# A nanobody against a bacterial CGGC domain-containing protein

The target is a CGGC domain-containing protein from bacteria.

Target sequence: MMTKVGIIGCKLRWDMGCPRYSSHVSCFLACMNKKGAFSNLEDPVVVSFCSCNGCPGKGRFEKAEIMKNDLKVDVIMLASCCYKPPKCTNIDQSARDIEEKLKIRVIRGTVTESCGEMSSKK

Starting nanobody, numbered sequentially along the chain: EVQLVESGGGLVQPGGSLRLSCAASGFTPDTHLVSWVRQAPGKGLEWIGRIGWQMATKYNPSLQSLVTISRDNSKNTLYLQMNSLRAEDTATYYCARPIRVRSEDWYWGQGTTVTVSS

Predicted starting complex, target first:
């Protein structure tokens, strides 16, 4: 019933300052209002939210592993900031590695409904 | 309208120094976080650092010994001083700031290109 969500964002964009007052509020509002990539999740609850440790995606896999194994999240979402042009250079490979090696669903985006190699090449 | 315009790029020899400028208009840069970011050819974006309220700065730890960010409020201009330049510092350099209201995006300048070559 409840979908436990872990979100991993972009350290670069965090350091630049997230839009809307550098508060990361857009990802939380998207979850609360079931917008963007949250719209297809059943009763989503964010139980963990962090960033990678620096470009390109340093430490992202390790944080995903903690989220899956220790925090027992049902899905890992890679925040939309990772996909904003120009997107994180290894984000598509990272998503694939997390899905395949950790056997957990990865959603590519938060505030947007589709991101990465499946949504657009623009 | 918000605009950021970088300048000061060019060809420089290894070991040299260069100061880049970011001319801001349409906002008061001392009231926002403004970042310097670079992109080497064929590589992703690399955050260099930012300057915010009261001249508070923060730097990418891997670059902090090589760069200094400053601002001249009388000229609405931000600066990036780079020292001991290496070939790997060849990149397009941008200044950028987050959009404050209703958008999920950032304002970016057009960039200025720095080439470090013998």
């Amino acid at each position: 019933m409840m979908t436990k969500v872990g979100i991993i964002g972009c350290k670069l964009r965090w350091d630049m300052g997230c839009p809307r007052y550098s508060s990361h509020v857009s990802c939380f509002l998207a979850c609360m209002n079931k917008k963007g990539a949250f719209s297809n999740l059943e009763d989503p609850v964010v139980v963990s939210f962090c960033s990678c440790n620096g470009c390109p995606g340093k430490g992202r896999f390790e944080k995903a592993e903690i989220m899956k194994n220790d925090l027992k999240v049902d899905v890992i979402m890679l925040a939309s900031c990772c996909y904003k042009p120009p997107k994180c250079t290894n984000i598509d490979q990272s998503a694939r590695d997390i899905e395949e090696k950790l056997k957990i669903r990865v959603i590519r985006g938060t505030v947007t409904e589709s991101c990465g190699e499946m949504s657009s090449k623009k | 309208e918000v605009q950021l315009v970088e300048s000061g790029g060019g060809l420089v020899q290894p070991g040299g120094s260069l100061r880049l400028s970011c001319a801001a208009s349409g906002f008061t840069p001392d009231t926002h976080l403004v970042s310097w970011v670079r992109q080497a050819p064929g590589k992703g974006l690399e955050w260099i650092g930012r300057i915010g309220w009261q001249m508070a700065t923060k730097y990418n730890p891997s670059l902090q010994s090589l760069v200094t960010i400053s601002r001249d409020n009388s000229k609405n201009t931000l600066y990036l001083q780079m020292n001991s330049l290496r070939a790997e510092d060849t990149a397009t350099y941008y200044c950028a700031r987050p959009i404050r209201v209703r958008s999920e995006d950032w304002y970016w300048g057009q960039g200025t290109t720095v080439t470090v070559s013998s």

All structures and binding outcomes described here are computed, not measured.

## Step 1. K58→S/R100→M

Binder K58, in CDR2, has no lasting contact with the target, while R100, in CDR3, grazes target R20 and Y21. K58→S/R100→M is predicted to leave binding about as it is, so the starting design remains the parent for the next mutations.

S58 stays clear of the target, and M100 rests against target Y21. Methionine suits an aromatic neighbour, but the new contact brings no evident net gain.

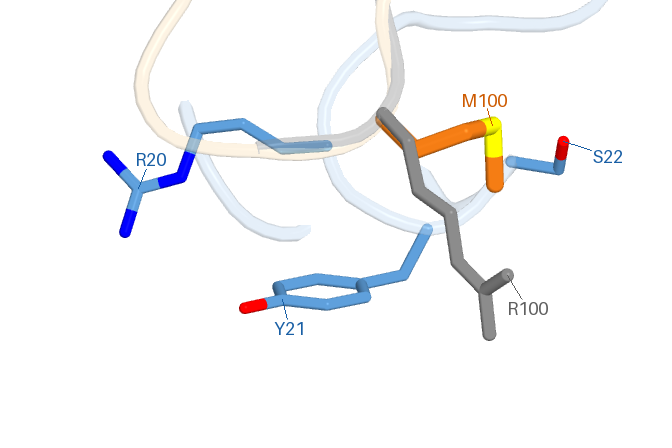
Binder R100→M beside target R20, Y21 and S22, with the old side chain in gray, the new one in orange and target residues in blue. Dashes in these pictures mark polar contacts in a single prediction; only those that persist from model to model count as bonds in the text.

## Step 2. S35→R/K58→E

Binder S35, in CDR1, lies against target M16, and K58 has no stable partner. In the S35→R/K58→E variant, interaction with the target is expected to be disfavoured, and the parent is kept.

The variant cannot be placed reliably on the target, so its contacts are unknown. A long, charged arginine probably fits poorly where a small serine meets the nonpolar target M16, although the charge reversal at binder position 58 may contribute.

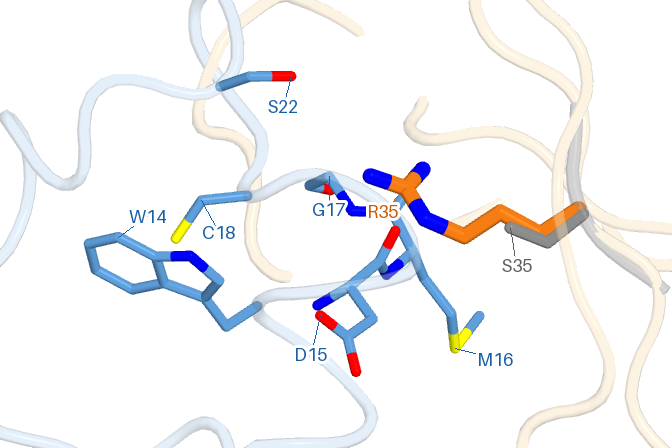
Binder S35→R near target W14, D15, M16 and G17.

## Step 3. K58→N/R100→Y/D105→V

Binder K58 makes no steady contact. In CDR3, R100 brushes target R20 and Y21, and D105 brushes target P19. The K58→N/R100→Y/D105→V form is predicted to grip the target less tightly and is set aside.

No dependable bound arrangement emerges. The original contacts are too faint to explain the loss.

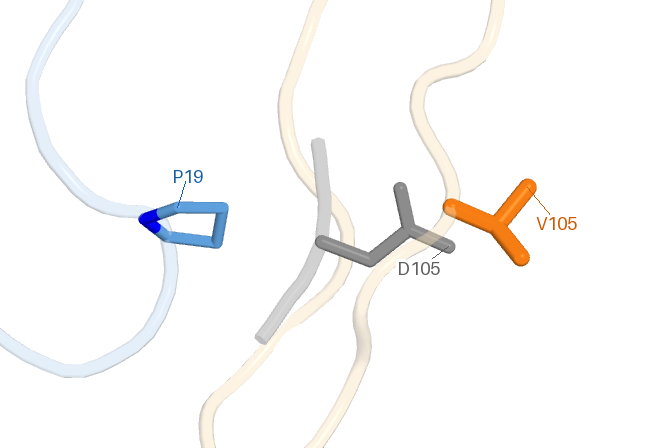
Binder D105→V beside target P19.

## Step 4. R50→M/R102→S

Binder R50, in CDR2, donates a hydrogen bond to the backbone of target D15, and R102, in CDR3, just reaches target R20. If R50→M/R102→S goes ahead, the parent is expected to be the better binder, so it stays.

The variant's position on the target is uncertain. A methionine side chain cannot replace arginine as a hydrogen-bond donor, which is a plausible cause, though the mutation is not tested alone.

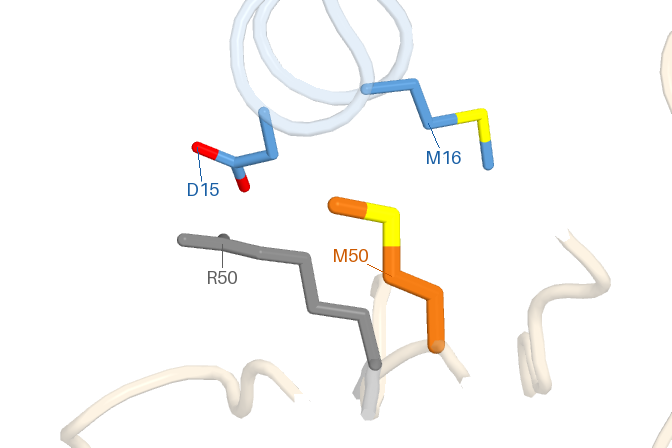
Binder R50→M beside target D15 and M16.

## Step 5. S35→H/V101→L/D105→S

Binder S35 adjoins target M16, V101 in CDR3 has no regular partner, and D105 lightly touches target P19. Predicted binding under S35→H/V101→L/D105→S is impaired, and the mutations are dropped.

The complex is too uncertain to show new contacts. As in step 2, a larger residue replaces S35, which suggests that space beside target M16 is limited.

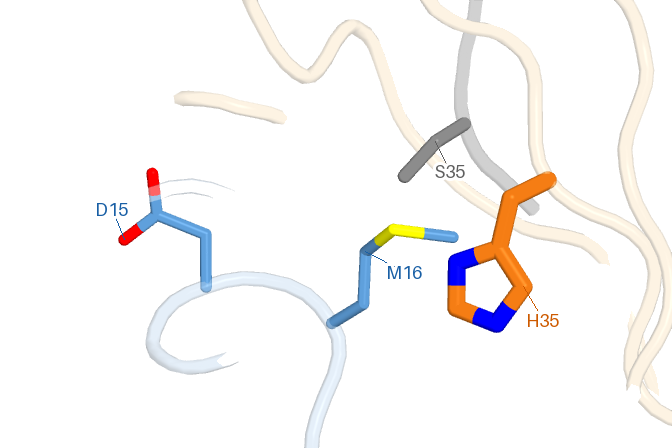
Binder S35→H next to target D15 and M16.

## Step 6. I99→R/W106→F

Both binder residues lie in CDR3. I99 skims target P19 and R20, whereas W106 nestles among target R13, M16, P19 and K84 and hydrogen-bonds to the backbone of G17. I99→R/W106→F is predicted to weaken binding, and the parent stands.

No convincing placement is found. Phenylalanine has a smaller ring system than tryptophan and lacks its NH donor, so it may sacrifice both packing and hydrogen bonding. The new R99 could also be repelled by target R20.

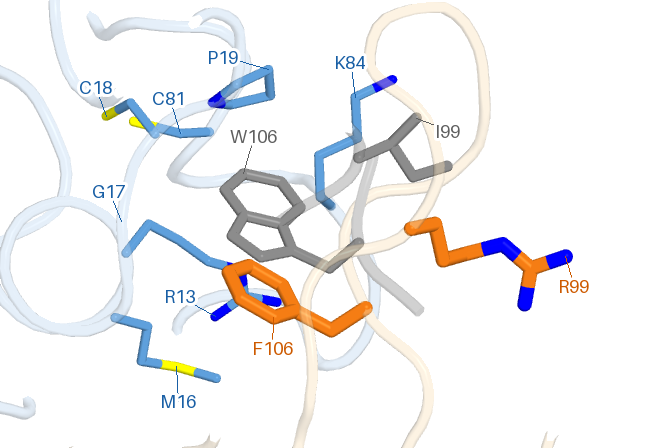
Binder I99→R/W106→F with target R13, M16, G17, P19 and K84.

## Step 7. I99→G/V101→G/R102→A

These CDR3 residues engage little: binder I99 grazes target P19 and R20, R102 grazes target R20, and V101 has no steady contact. In the I99→G/V101→G/R102→A variant, interaction is predicted to be favoured, and it becomes the parent.

The new contacts are all light: G99 with target P19 and R20, G101 with target P19, and A102 with target S26 and V111. Binder E104 even loses a hydrogen bond to target S26. Contacts thus do not explain the gain, but shedding underused bulk may let the loop settle more easily.

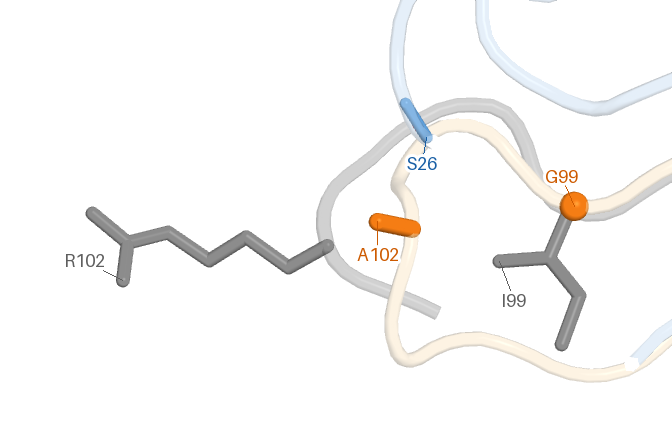
Binder I99→G/R102→A with target S26.

## Step 8. A102→G/W106→F

Binder A102 only skirts target S26 and V111, while W106 now lies against target R13, M16, G17, C18 and K84. The A102→G/W106→F form is expected to grip far less tightly and is discarded.

It has no well-defined binding mode. Loss of the broad indole surface is the likelier cause, though another glycine may also leave CDR3 too mobile.

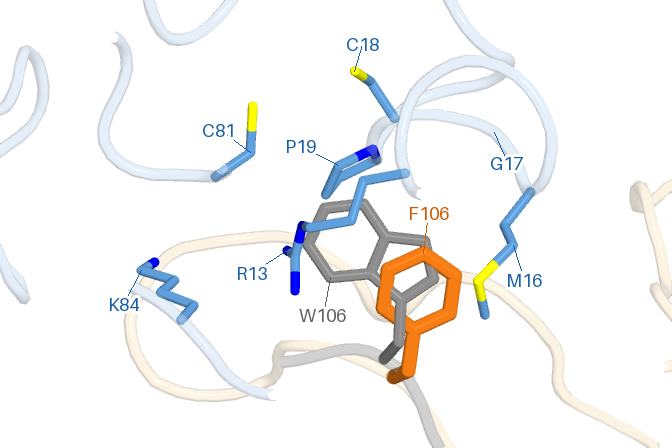
Binder W106→F among target R13, M16, G17, C18 and K84.

## Step 9. R50→Y/P98→L

Binder R50 hydrogen-bonds to the backbone of target D15, and P98, near the base of CDR3, lightly touches the target stretch from M16 to P19. With R50→Y/P98→L, the parent is predicted to be much the better binder and is retained.

New contacts cannot be assigned with confidence. Tyrosine may be unable to reproduce arginine's bonding geometry, and leucine may crowd the target loop.

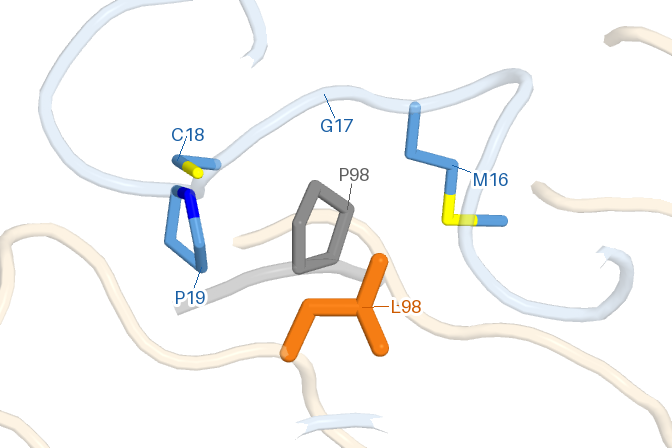
Binder P98→L facing target M16, G17, C18 and P19.

## Step 10. S35→F/W106→F

Binder S35 and W106 both touch target M16, and W106 also meets target R13, G17, C18 and K84. Computed binding under S35→F/W106→F is severely impaired, leaving the parent unchanged.

The variant finds no reliable seat. Adding bulk at one position and removing it at the other probably distorts the surface that receives target M16, however well phenylalanine suits methionine in general.

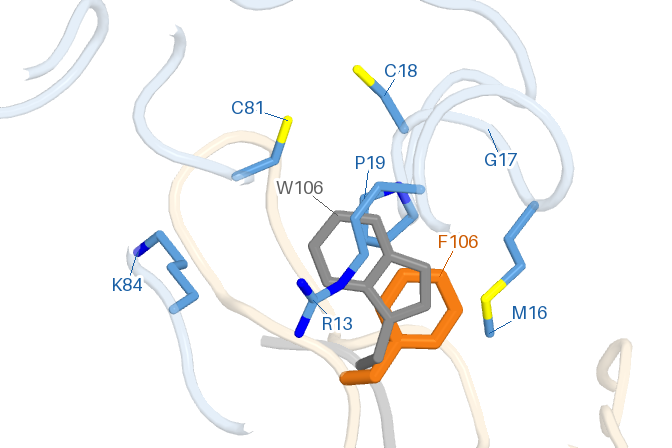
Binder W106→F with target R13, M16, G17, C18 and K84.

## Step 11. S35→Y/A102→N

Binder S35 sits against target M16, and A102 has glancing contact with target S26 and V111. S35→Y/A102→N is predicted to weaken binding greatly and is not kept.

The bound arrangement is again unresolved. Arginine, histidine, phenylalanine and tyrosine at position 35 all accompany losses, pointing to size as the shared problem, although each comes with other mutations.

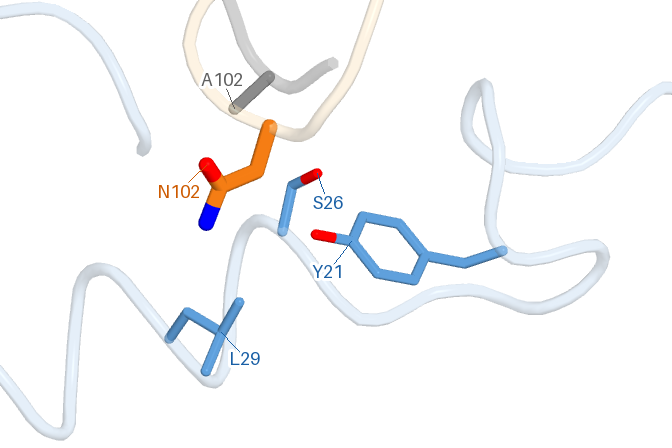
Binder A102→N near target Y21, S26 and L29.

## Step 12. G101→P/E104→D/W106→Y

In the binder's CDR3, G101 brushes target P19, E104 has no persistent partner, and W106 contacts target R13, M16, G17, C18 and K84. In the G101→P/E104→D/W106→Y variant, interaction is expected to be disfavoured, so the parent stays.

P101 rests on target Y21, and D104 forms a salt bridge with target K84. Y106 meets target R13, M16 and P19 and hydrogen-bonds to the G17 backbone, while binder framework residue W108 loses target P86. The attractive new contacts apparently fail to offset that loss, the smaller ring or a stiffer loop.

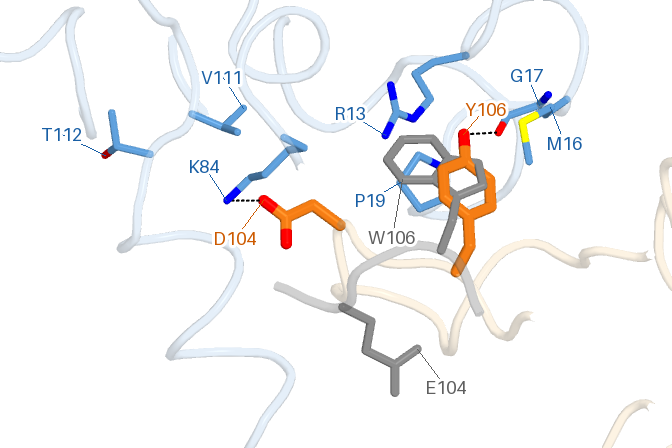
Binder E104→D/W106→Y with target R13, M16, G17, P19 and K84.

## Step 13. D30→R/W53→F

Neither binder D30, in CDR1, nor W53, in CDR2, touches the target consistently. The D30→R/W53→F form is predicted to grip more tightly and becomes the parent.

R30 and F53 make no steady contact here either, but binder W106 gains target C81. The benefit may be indirect, through altered charge or a small shift in seating, and cannot be assigned to either mutation.

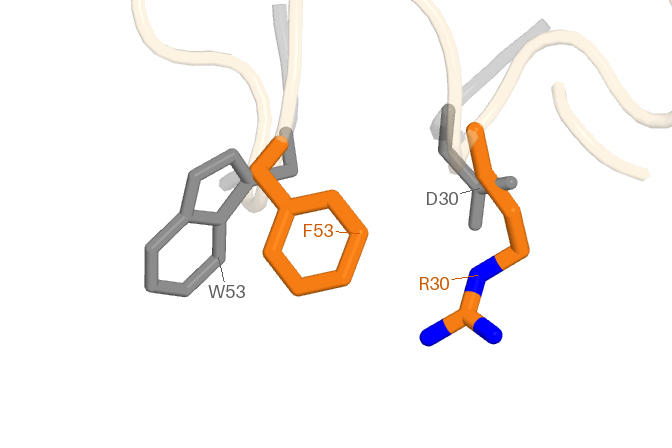
Binder D30→R/W53→F, with no target residue near enough to be drawn.

## Step 14. S35→N/R50→M/D105→E

Binder S35 touches target M16, R50 hydrogen-bonds to the backbone of target D15, and D105 now forms a salt bridge with target K84. If S35→N/R50→M/D105→E goes ahead, the parent is expected to bind far better than the variant, so it is kept.

No trustworthy complex results. Methionine removes a donor, asparagine adds bulk, and glutamate moves a charge outward, so all these interactions may suffer together.

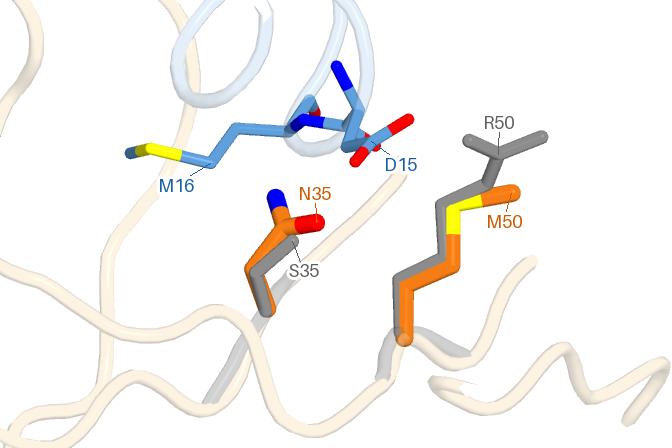
Binder S35→N/R50→M beside target D15 and M16.

## Step 15. P98→L/R100→Y

Binder P98 rests on target G17, and R100 both lies against and hydrogen-bonds to target Y21. Modelled binding under P98→L/R100→Y is strongly impaired, and the parent is retained.

L98 still touches target G17, but Y100 has no lasting partner. Elsewhere, binder L45 loses target P86, D105 loses its salt bridge to target K84, and W106 loses its hydrogen bond to target G17. Such scattered losses suggest that the interface shifts, perhaps wedged by the leucine.

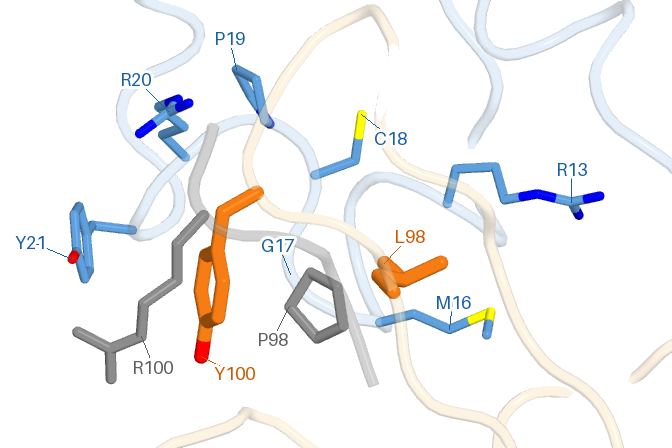
Binder P98→L/R100→Y with target M16, G17, P19, R20 and Y21.

## Step 16. P98→Y/S103→Y

Binder P98 adjoins target G17, and S103, further along CDR3, just reaches target K84. P98→Y/S103→Y is predicted to weaken binding sharply and is dropped.

Y98 meets target P19, and Y103 meets target V111. Binder L33 gains target Y21, and binder W47 gains a hydrogen bond to the backbone of target D15. However, W106 loses target P19 and C81 and its hydrogen bond to G17. The added rings seem to win new contacts at the cost of unseating the tryptophan.

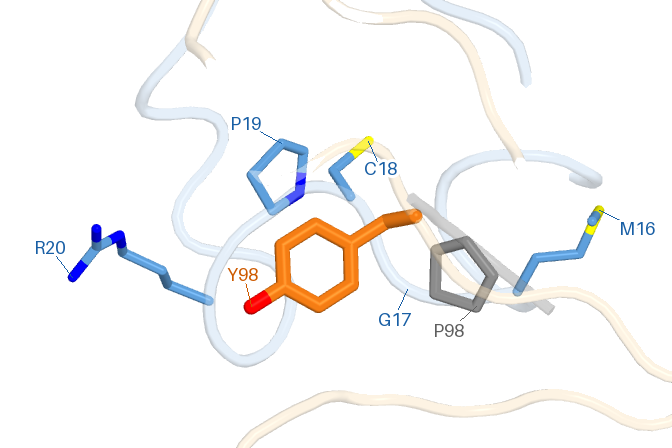
Binder P98→Y beside target M16, G17, C18, P19 and R20.

## Step 17. P98→A/E104→P

Binder P98 lies on target G17, and E104 grazes target P19. In the P98→A/E104→P variant, interaction is predicted to be favoured, and it becomes the parent.

A98 and P104 keep those same contacts. In the binder framework, W108 gains target L12 while L45 loses target P86. This exchange hardly explains the gain. Alanine may fit against the target backbone where leucine and tyrosine are too large, and the new proline may steady CDR3, but their effects are not separated.

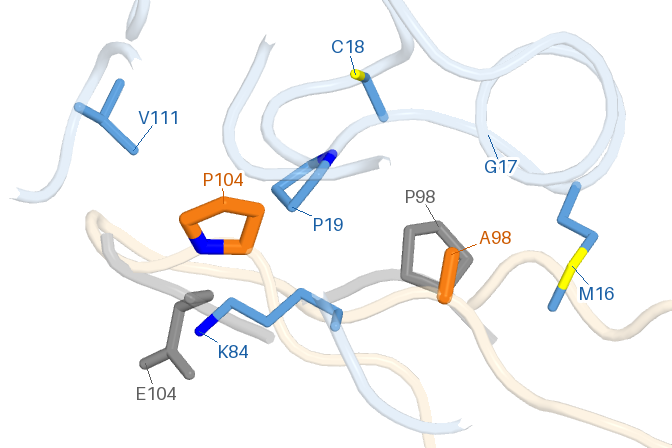
Binder P98→A/E104→P with target M16, G17, P19, K84 and V111.

## Step 18. A102→G/W106→F

The mutations of step 8 recur in the current parent. Binder A102 now has no steady contact, while W106 touches target R13, M16, P19, C81 and K84 and hydrogen-bonds to the G17 backbone. The A102→G/W106→F form is expected to grip far less tightly and is set aside.

G102 skims target R20. F106 retains only target R13 and M16, without the hydrogen bond, and binder S35 loses target M16. This supports the inference that both the breadth of the indole and its NH matter.

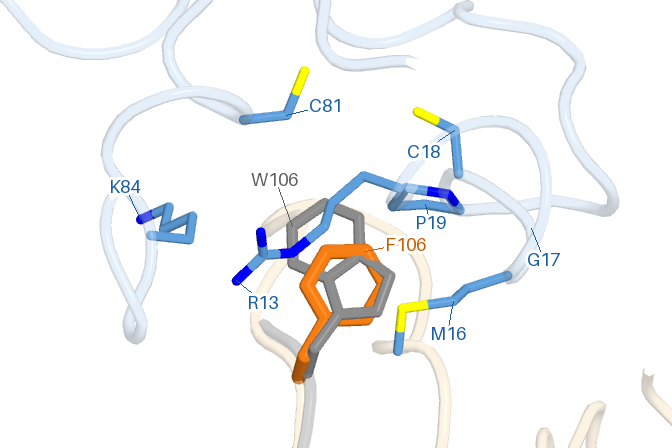
Binder W106→F among target R13, M16, G17, P19, C81 and K84.

## Step 19. A98→L/G99→P

Binder A98 sits against target G17, and G99 brushes target P19. With A98→L/G99→P, the parent is predicted to be by far the better binder and is kept.

The variant cannot be positioned with confidence. Leucine at position 98 again accompanies a large loss, consistent with crowding, and proline may forbid a backbone shape that glycine allows.

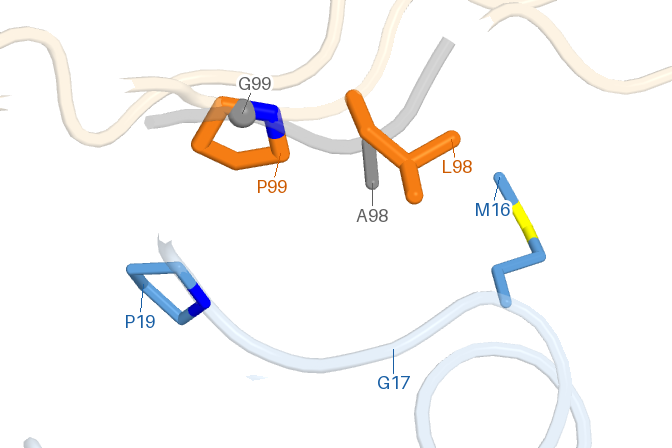
Binder A98→L/G99→P beside target M16, G17 and P19.

## The resulting design

The best design overall is the parent from step 17: EVQLVESGGGLVQPGGSLRLSCAASGFTPRTHLVSWVRQAPGKGLEWIGRIGFQMATKYNPSLQSLVTISRDNSKNTLYLQMNSLRAEDTATYYCARAGRGASPDWYWGQGTTVTVSS

It carries D30→R/W53→F/P98→A/I99→G/V101→G/R102→A/E104→P. It is predicted to bind far better than the starting nanobody, with moderate confidence in the modelled interface.

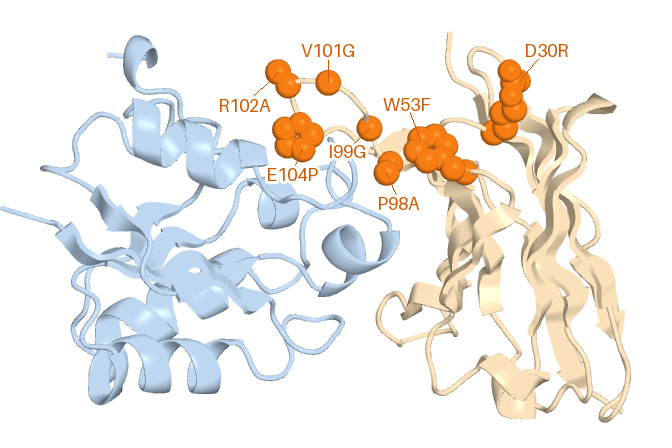
The whole final complex, with the target in pale blue, the binder in pale orange and side chains that differ from the start as orange spheres.

## What this target wants from a binder

The predictions favour a largely nonpolar cradle for target L12 and M16, supplied by binder framework residues V37, L45, W47 and W108. Next to it, they favour tryptophan at binder position 106, spanning target R13, M16, P19, C81 and K84 and hydrogen-bonding to the G17 backbone.

Polar contacts complete the site. Binder R50 donates a hydrogen bond to the backbone of target D15, and acidic D105 pairs with target K84. Binder R100 hydrogen-bonds to target Y21, which the binder's aromatic F53 also touches in the final model.

Where the target comes close, small binder residues are preferred: serine at 35, against target M16, and alanine or proline at 98, against target G17. The favoured CDR3 is also trimmed to G99, G101 and A102, with proline at 104.

Because every step combines mutations, these preferences remain inferences. The predictions argue against enlarging binder positions 35 or 98, replacing R50, exchanging W106 for a smaller aromatic residue, or adding contacts that pull W106 from its place.